The target is a four-helix bundle protein from Pseudomonadota: MALHTQLPIYRAAEDLLDVVTDVVTNMQRNFKRSIGEKINLECIEIIVLVYRANVAADKSPHLTELVERLQVINLLLRLGFNKRKVHGNSYARD

The starting binder is a nanobody: QVQLVESGGGVVQPGRSLRLSCAASGSISRFGVLGWYRQAPGKQRELVASIDSRDGSTNYADSVKGRFTISRDNSKNTMYLQMNSLKPEDTAVYYCYAAYRILFFSSSPEELAYWGQGTQVTVSS

A model of the two together, with the target as the first chain:
Amino acid sequence: MALHTQLPIYRAAEDLLDVVTDVVTNMQRNFKRSIGEKINLECIEIIVLVYRANVAADKSPHLTELVERLQVINLLLRLGFNKRKVHGNSYARD
Amino acid sequence: QVQLVESGGGVVQPGRSLRLSCAASGSISRFGVLGWYRQAPGKQRELVASIDSRDGSTNYADSVKGRFTISRDNSKNTMYLQMNSLKPEDTAVYYCYAAYRILFFSSSPEELAYWGQGTQVTVSS
Repeated sequence: MALHTQLPIYRAAEDLLDVVTDVVTNMQRNFKRSIGEKINLECIEIIVLVYRANVAADKSPHLTELVERLQVINLLLRLGFNKRKVHGNSYARD
Repeated sequence: QVQLVESGGGVVQPGRSLRLSCAASGSISRFGVLGWYRQAPGKQRELVASIDSRDGSTNYADSVKGRFTISRDNSKNTMYLQMNSLKPEDTAVYYCYAAYRILFFSSSPEELAYWGQGTQVTVSS
């Protein structure tokens, strides 16, 4: 399999994996089975959609679904980050 | 998890300079945005400076443009704020932060961010 680390889409996937890993590993135990599991499932769906968009002649339906899934995972990441074990995370409201 | 520790604050006279440092307990290269906020007594926390970790582009509050410079040293996992021509209005607690890039939201960088505990800067005669 060829390395795709130079493509913009794979760079975005690496960014996503970095934040997903941090959020899921540091989440309070009682939320890992709910929020954490859903994050992982959405991440898998996103990877599949990236692959499908990459190989498809007509990319539009895959990109449309990809945008929706990315909005969902961003919401879940915010919720999971707020349920992490650490203190000191506060939003600046400026 | 990453811990951020600010240093370099103090009490200085107007017109003087200070250099703040923010040391991270782990790699800062995985974060998309690094920066500094400040909070003066009785005011809301405000952005001072930020730097995009990939292309190095910077953003400054209007009140500090031309006087403050943000920089970083990835090999030391440290970022810096050089503060020149300090004014009494710069008196505040300065917080560094490191935030994940959220590629598909125009959201505030502090939403998924680690913060330091702050360092006091006081500018008075």

The site combines an acidic helical stretch of the target (Asp15, Asp18, Asp22), hydrophobic side chains (Val19, Leu70, Leu77, Phe81) and the basic Arg11 and Arg78. The nanobody meets it mainly through CDR3. Numbering is sequential along each chain, not by an antibody scheme.

All structures and verdicts on binding come from computed predictions of the interface, not from measurement. Each trial alters the incumbent, the best binder so far, and only improvements carry forward.

## Trial 1

What happens when CDR3's Tyr114 changes to Ser?

Prediction: The change is predicted to be severely damaging. Tyr114 hydrogen-bonds to target Asp22 and packs against both it and Phe81. Serine yields no reliable model of the complex, probably because it keeps a hydroxyl but loses the ring and its reach.

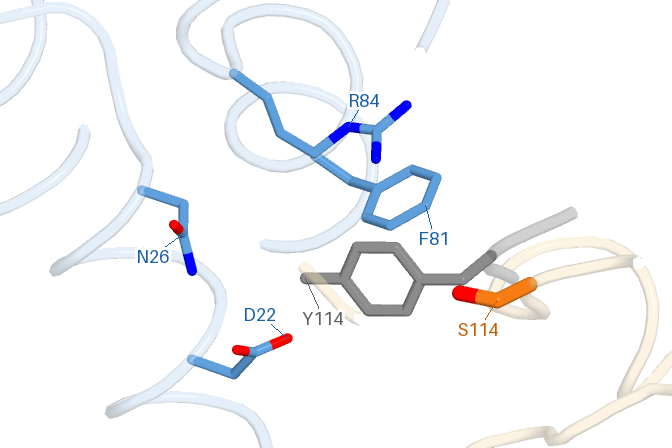
Tyr114 (gray) to Ser (orange), with target Asp22, Asn26, Phe81 and Arg84 in blue. Only one of the repeated predictions is pictured each time, with dashes for its possible hydrogen bonds; the text follows the consensus of the predictions, so the two can differ.

## Trial 2

How does the neighboring Ala113 to Leu fare?

Prediction: It is computed to be highly unfavorable. Alanine only grazes target Phe81, and with leucine the binder cannot be placed with confidence. There may be no room for a larger side chain.

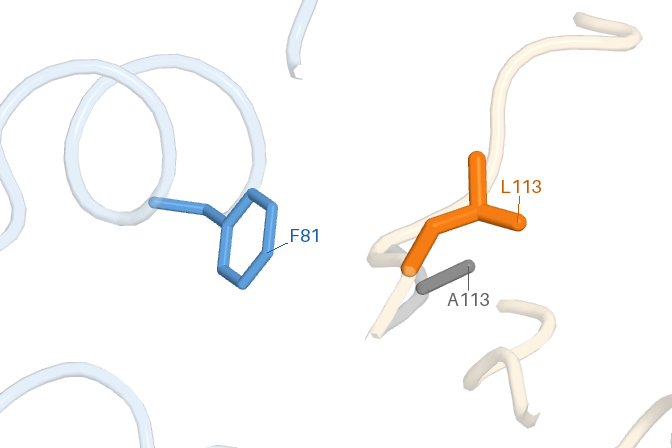
Ala113 to Leu, beside target Phe81.

## Trial 3

What does Glu111 to Asp do in CDR3?

Prediction: The variant is predicted to bind more tightly and becomes the incumbent. Glutamate lies against target Arg78 and forms a salt bridge with it, while aspartate keeps just the bridge. The shorter acid may pair the charges with less flexibility to give up.

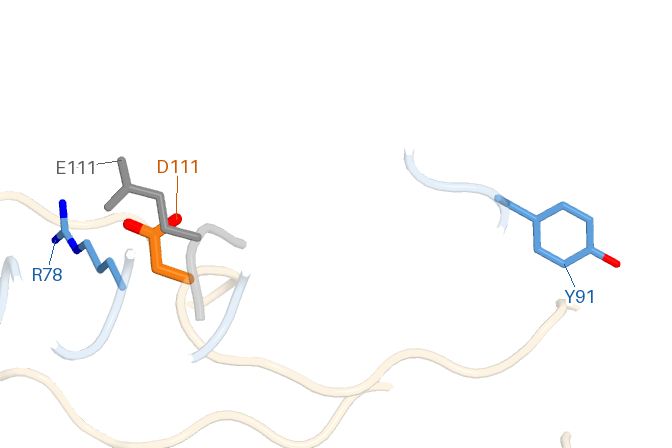
Glu111 to Asp, with target Arg78 and Tyr91.

## Trial 4

What comes of combining Leu34 to Met in CDR1 with Ser107 to Pro and Asp111 to Glu in CDR3?

Prediction: The combination is computed to be unfavorable. Leu34 has no consistent target contact, whereas Ser107 hydrogen-bonds to target Arg78 and Asp111 pairs with its charge. The variant's placement is uncertain. Proline removes a hydroxyl and glutamate undoes the previous gain, so a poorer hold on Arg78 is plausible.

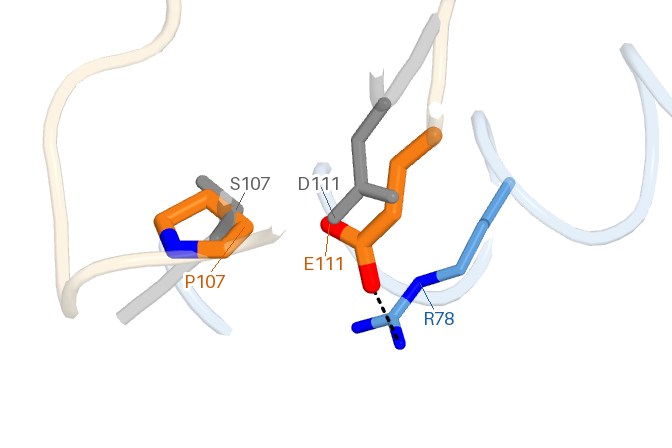
Asp111 to Glu and Ser107 to Pro, near target Arg78.

## Trial 5

What is the effect of Tyr114 to Thr?

Prediction: This binder is predicted to bind far more weakly. Tyrosine engages target Asp22 and Phe81, but no dependable arrangement emerges with threonine. Again, a hydroxyl on a short side chain seems insufficient.

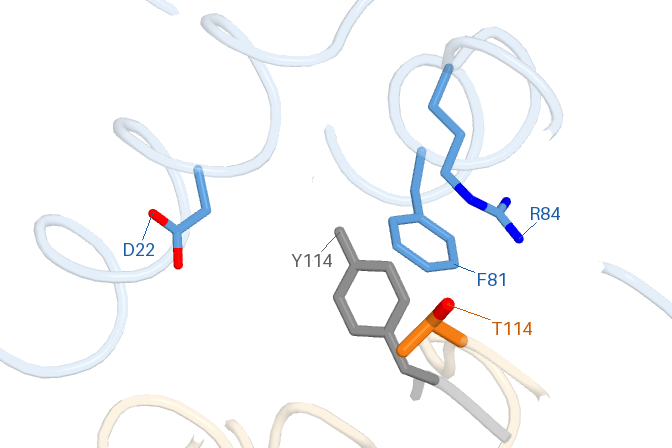
Tyr114 to Thr, with target Asp22, Phe81 and Arg84.

## Trial 6

How do Arg54 to Gln in CDR2, Asp111 to Trp and Tyr114 to His fare together?

Prediction: They are predicted to be very damaging. The changes remove the charges that pair Arg54 with target Asp15 and Asp111 with target Arg78, along with the tyrosine that bonds to target Asp22. No trustworthy complex results, and the blame cannot be divided.

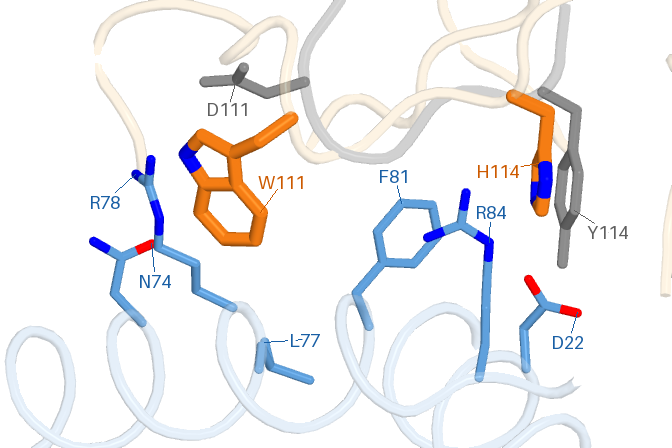
Tyr114 to His and Asp111 to Trp, with target residues including Asp22, Arg78 and Phe81.

## Trial 7

What follows from Leu103 to Val, Ser106 to Thr and Ala113 to Val, all in CDR3?

Prediction: The set is computed to be strongly unfavorable. Leu103 rests on target Ala12, while Ser106 and Ala113 just brush target Arg78 and Phe81, respectively. The new contacts cannot be read reliably. Three side chains that branch next to the backbone might distort the loop, but none is tested alone.

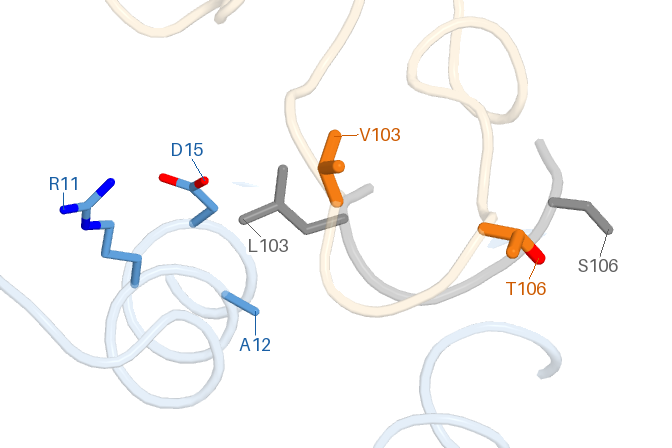
Leu103 to Val and Ser106 to Thr, with target Arg11, Ala12 and Asp15.

## Trial 8

What about Tyr114 to Val?

Prediction: Valine is predicted to be highly damaging, leaving the binding mode unresolved. Its side chain cannot hydrogen-bond to target Asp22 and is probably too short to replace the ring against target Phe81.

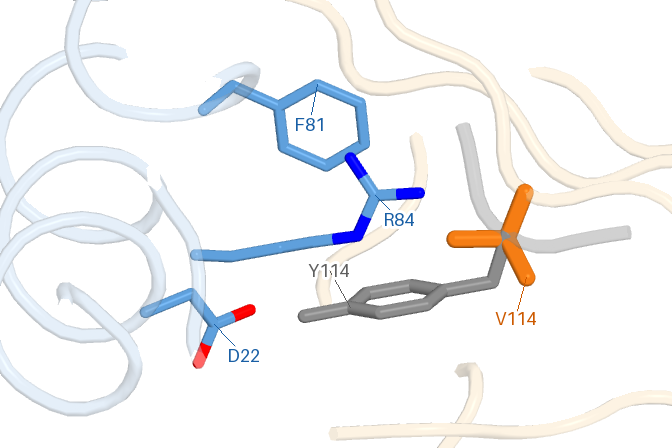
Tyr114 to Val, near target Asp22, Phe81 and Arg84.

## Trial 9

How does the binder respond to Leu112 to Asn in CDR3?

Prediction: It is predicted to bind much more weakly. Leucine sits against target Arg78 and Phe81, whereas asparagine gives no convincing fit. The two are similar in size, suggesting that a polar amide ill suits this largely hydrophobic patch.

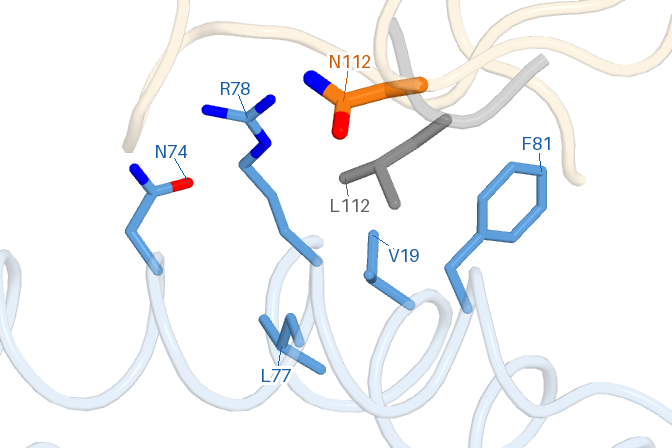
Leu112 to Asn, among target Val19, Asn74, Leu77, Arg78 and Phe81.

## Trial 10

What does Arg54 to Ile do?

Prediction: The change is computed to be unfavorable. Arginine forms a salt bridge with target Asp15, despite the like charge of target Arg11 nearby. Isoleucine instead packs against Arg11, and binder Leu103 gains contact with target Leu70. The lost bridge apparently outweighs both the new packing and any relief from repulsion.

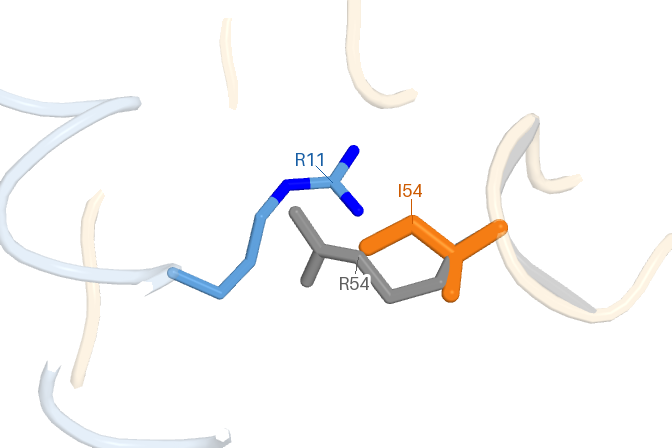
Arg54 to Ile beside target Arg11, with the old binder superimposed on the new pose.

## Trial 11

What results from Tyr100 to Phe, Arg101 to Leu and Leu112 to Phe in CDR3?

Prediction: Together they are predicted to be severely damaging. Tyr100 covers target Asp18, Val19 and Asp22, hydrogen-bonding to the last. Arg101 skims target Asp15, and Leu112 contacts target Arg78 and Phe81. The variant has no clear placement. The missing hydroxyl or the added bulk at 112 could contribute, though neither is isolated here.

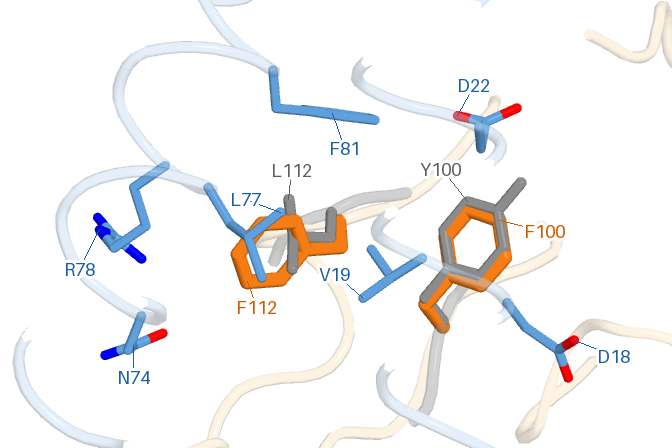
Leu112 to Phe and Tyr100 to Phe, with target residues including Val19, Asp22 and Phe81.

## Trial 12

How does Val33 to Tyr in CDR1 fare alongside Phe104 to Gly and Leu112 to Ile in CDR3?

Prediction: The trio is predicted to be advantageous, and all three enter the incumbent. The binder shifts on the target. Where leucine meets target Arg78 and Phe81, isoleucine meets Val19, Leu77 and Phe81. Position 104 loses most of its contact with target Leu70, and position 33 has no stable contact before or after. Better hydrophobic packing or a freer loop may help, but no single change can be credited.

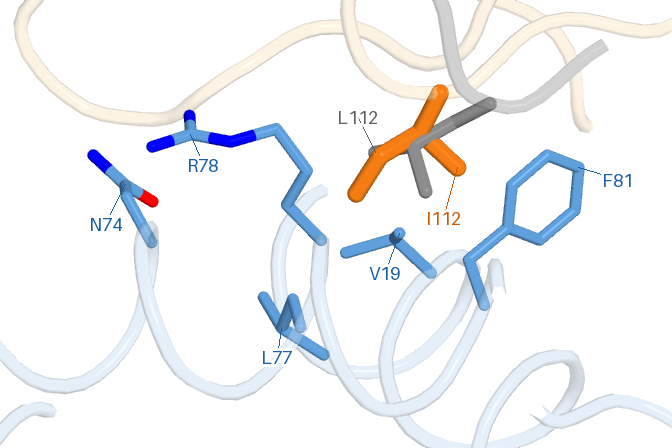
Leu112 to Ile, among target Val19, Asn74, Leu77, Arg78 and Phe81.

## Trial 13

What is the effect of Arg30 to Lys in CDR1?

Prediction: The lysine variant is predicted to bind more weakly. Arginine lies against target Asp18, which lysine hardly reaches, although binder Phe105 gains packing with target Leu70. Since the charge is unchanged, arginine's longer reach and broad tip may be what matters.

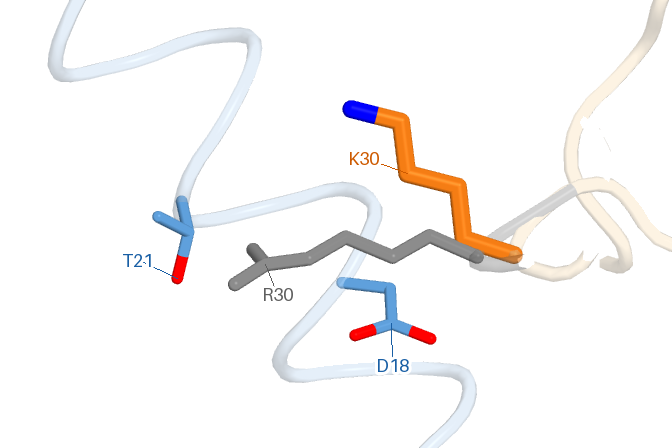
Arg30 to Lys, with target Asp18 and Thr21.

## Trial 14

What happens with Tyr100 to Asn?

Prediction: This is computed to be highly unfavorable. Tyrosine spans target Asp18, Val19 and Asp22, and without it the complex cannot be modelled confidently. Asparagine can donate hydrogen bonds, but probably lacks the reach to Asp22 and the ring's packing surface.

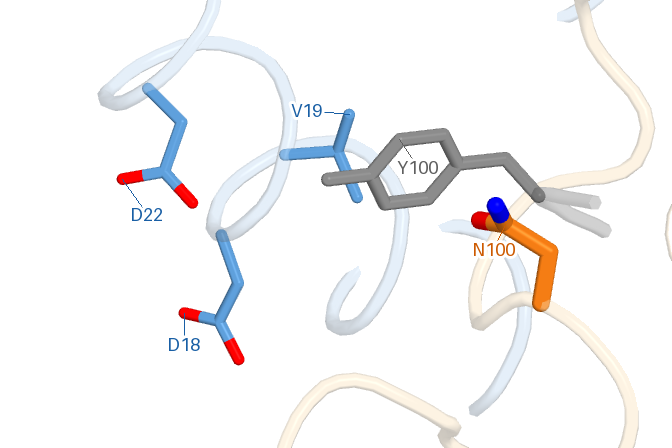
Tyr100 to Asn, beside target Asp18, Val19 and Asp22.

## Trial 15

How does Ile112 to Phe fare?

Prediction: The design is predicted to bind far more weakly. Phenylalanine still contacts target Leu77 and Phe81, but trades Val19 for Arg78. Hydrophobicity alone seems insufficient, and a compact aliphatic shape may fit between the helices better than a ring.

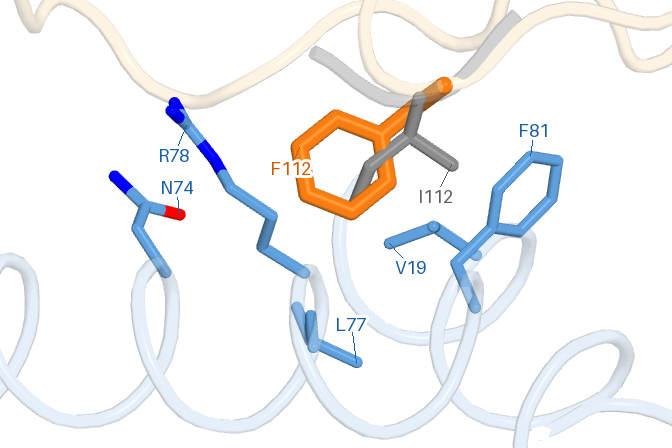
Ile112 to Phe, with target Val19, Asn74, Leu77, Arg78 and Phe81.

## Trial 16

What does Phe105 to Gly do in CDR3?

Prediction: The change is computed to be favorable and is kept. Both residues make only glancing contact with target Asn74, so the contacts do not explain the gain. A second consecutive glycine may let the loop settle more easily.

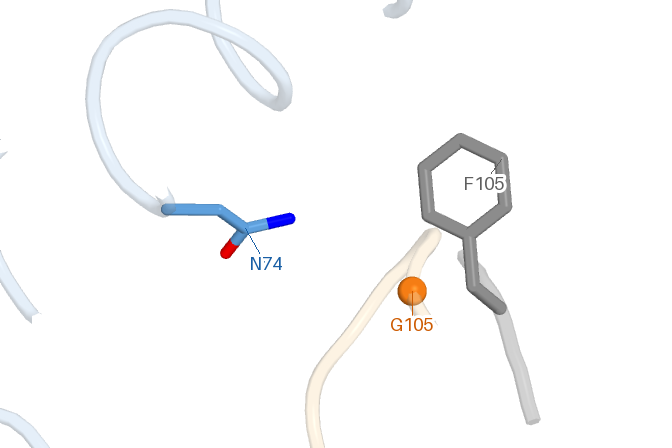
Phe105 to Gly, near target Asn74.

## The resulting design

The best design overall comes from trial 16: QVQLVESGGGVVQPGRSLRLSCAASGSISRFGYLGWYRQAPGKQRELVASIDSRDGSTNYADSVKGRFTISRDNSKNTMYLQMNSLKPEDTAVYYCYAAYRILGGSSSPEDIAYWGQGTQVTVSS

It carries Val33 to Tyr, Phe104 to Gly, Phe105 to Gly, Glu111 to Asp and Leu112 to Ile. It is predicted to bind far more tightly than the starting nanobody, with moderate confidence in the modelled interface.

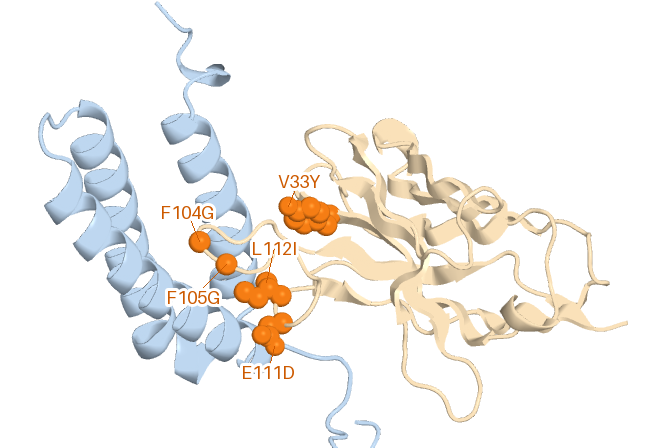
The final complex, with the target pale blue, the binder pale orange and side chains that differ from the start as orange spheres.

## What this target wants

The predictions favor tyrosines at binder positions 100 and 114, both hydrogen-bonding to target Asp22 while packing on Val19 and Phe81, respectively. At binder position 112 they favor a branched aliphatic residue, here isoleucine, against target Val19, Leu77 and Phe81. Around this core they prefer complementary charges: binder Arg30, Arg54 and Asp111 facing target Asp18, Asp15 and Arg78, in that order. Binder positions 104 and 105 appear not to need rings, although glycine's benefit is isolated only at 105.

They argue against short replacements for either tyrosine, asparagine or phenylalanine at 112, leucine's bulk at 113, lysine at 30, and trading the salt bridge at 54 for hydrophobic contact.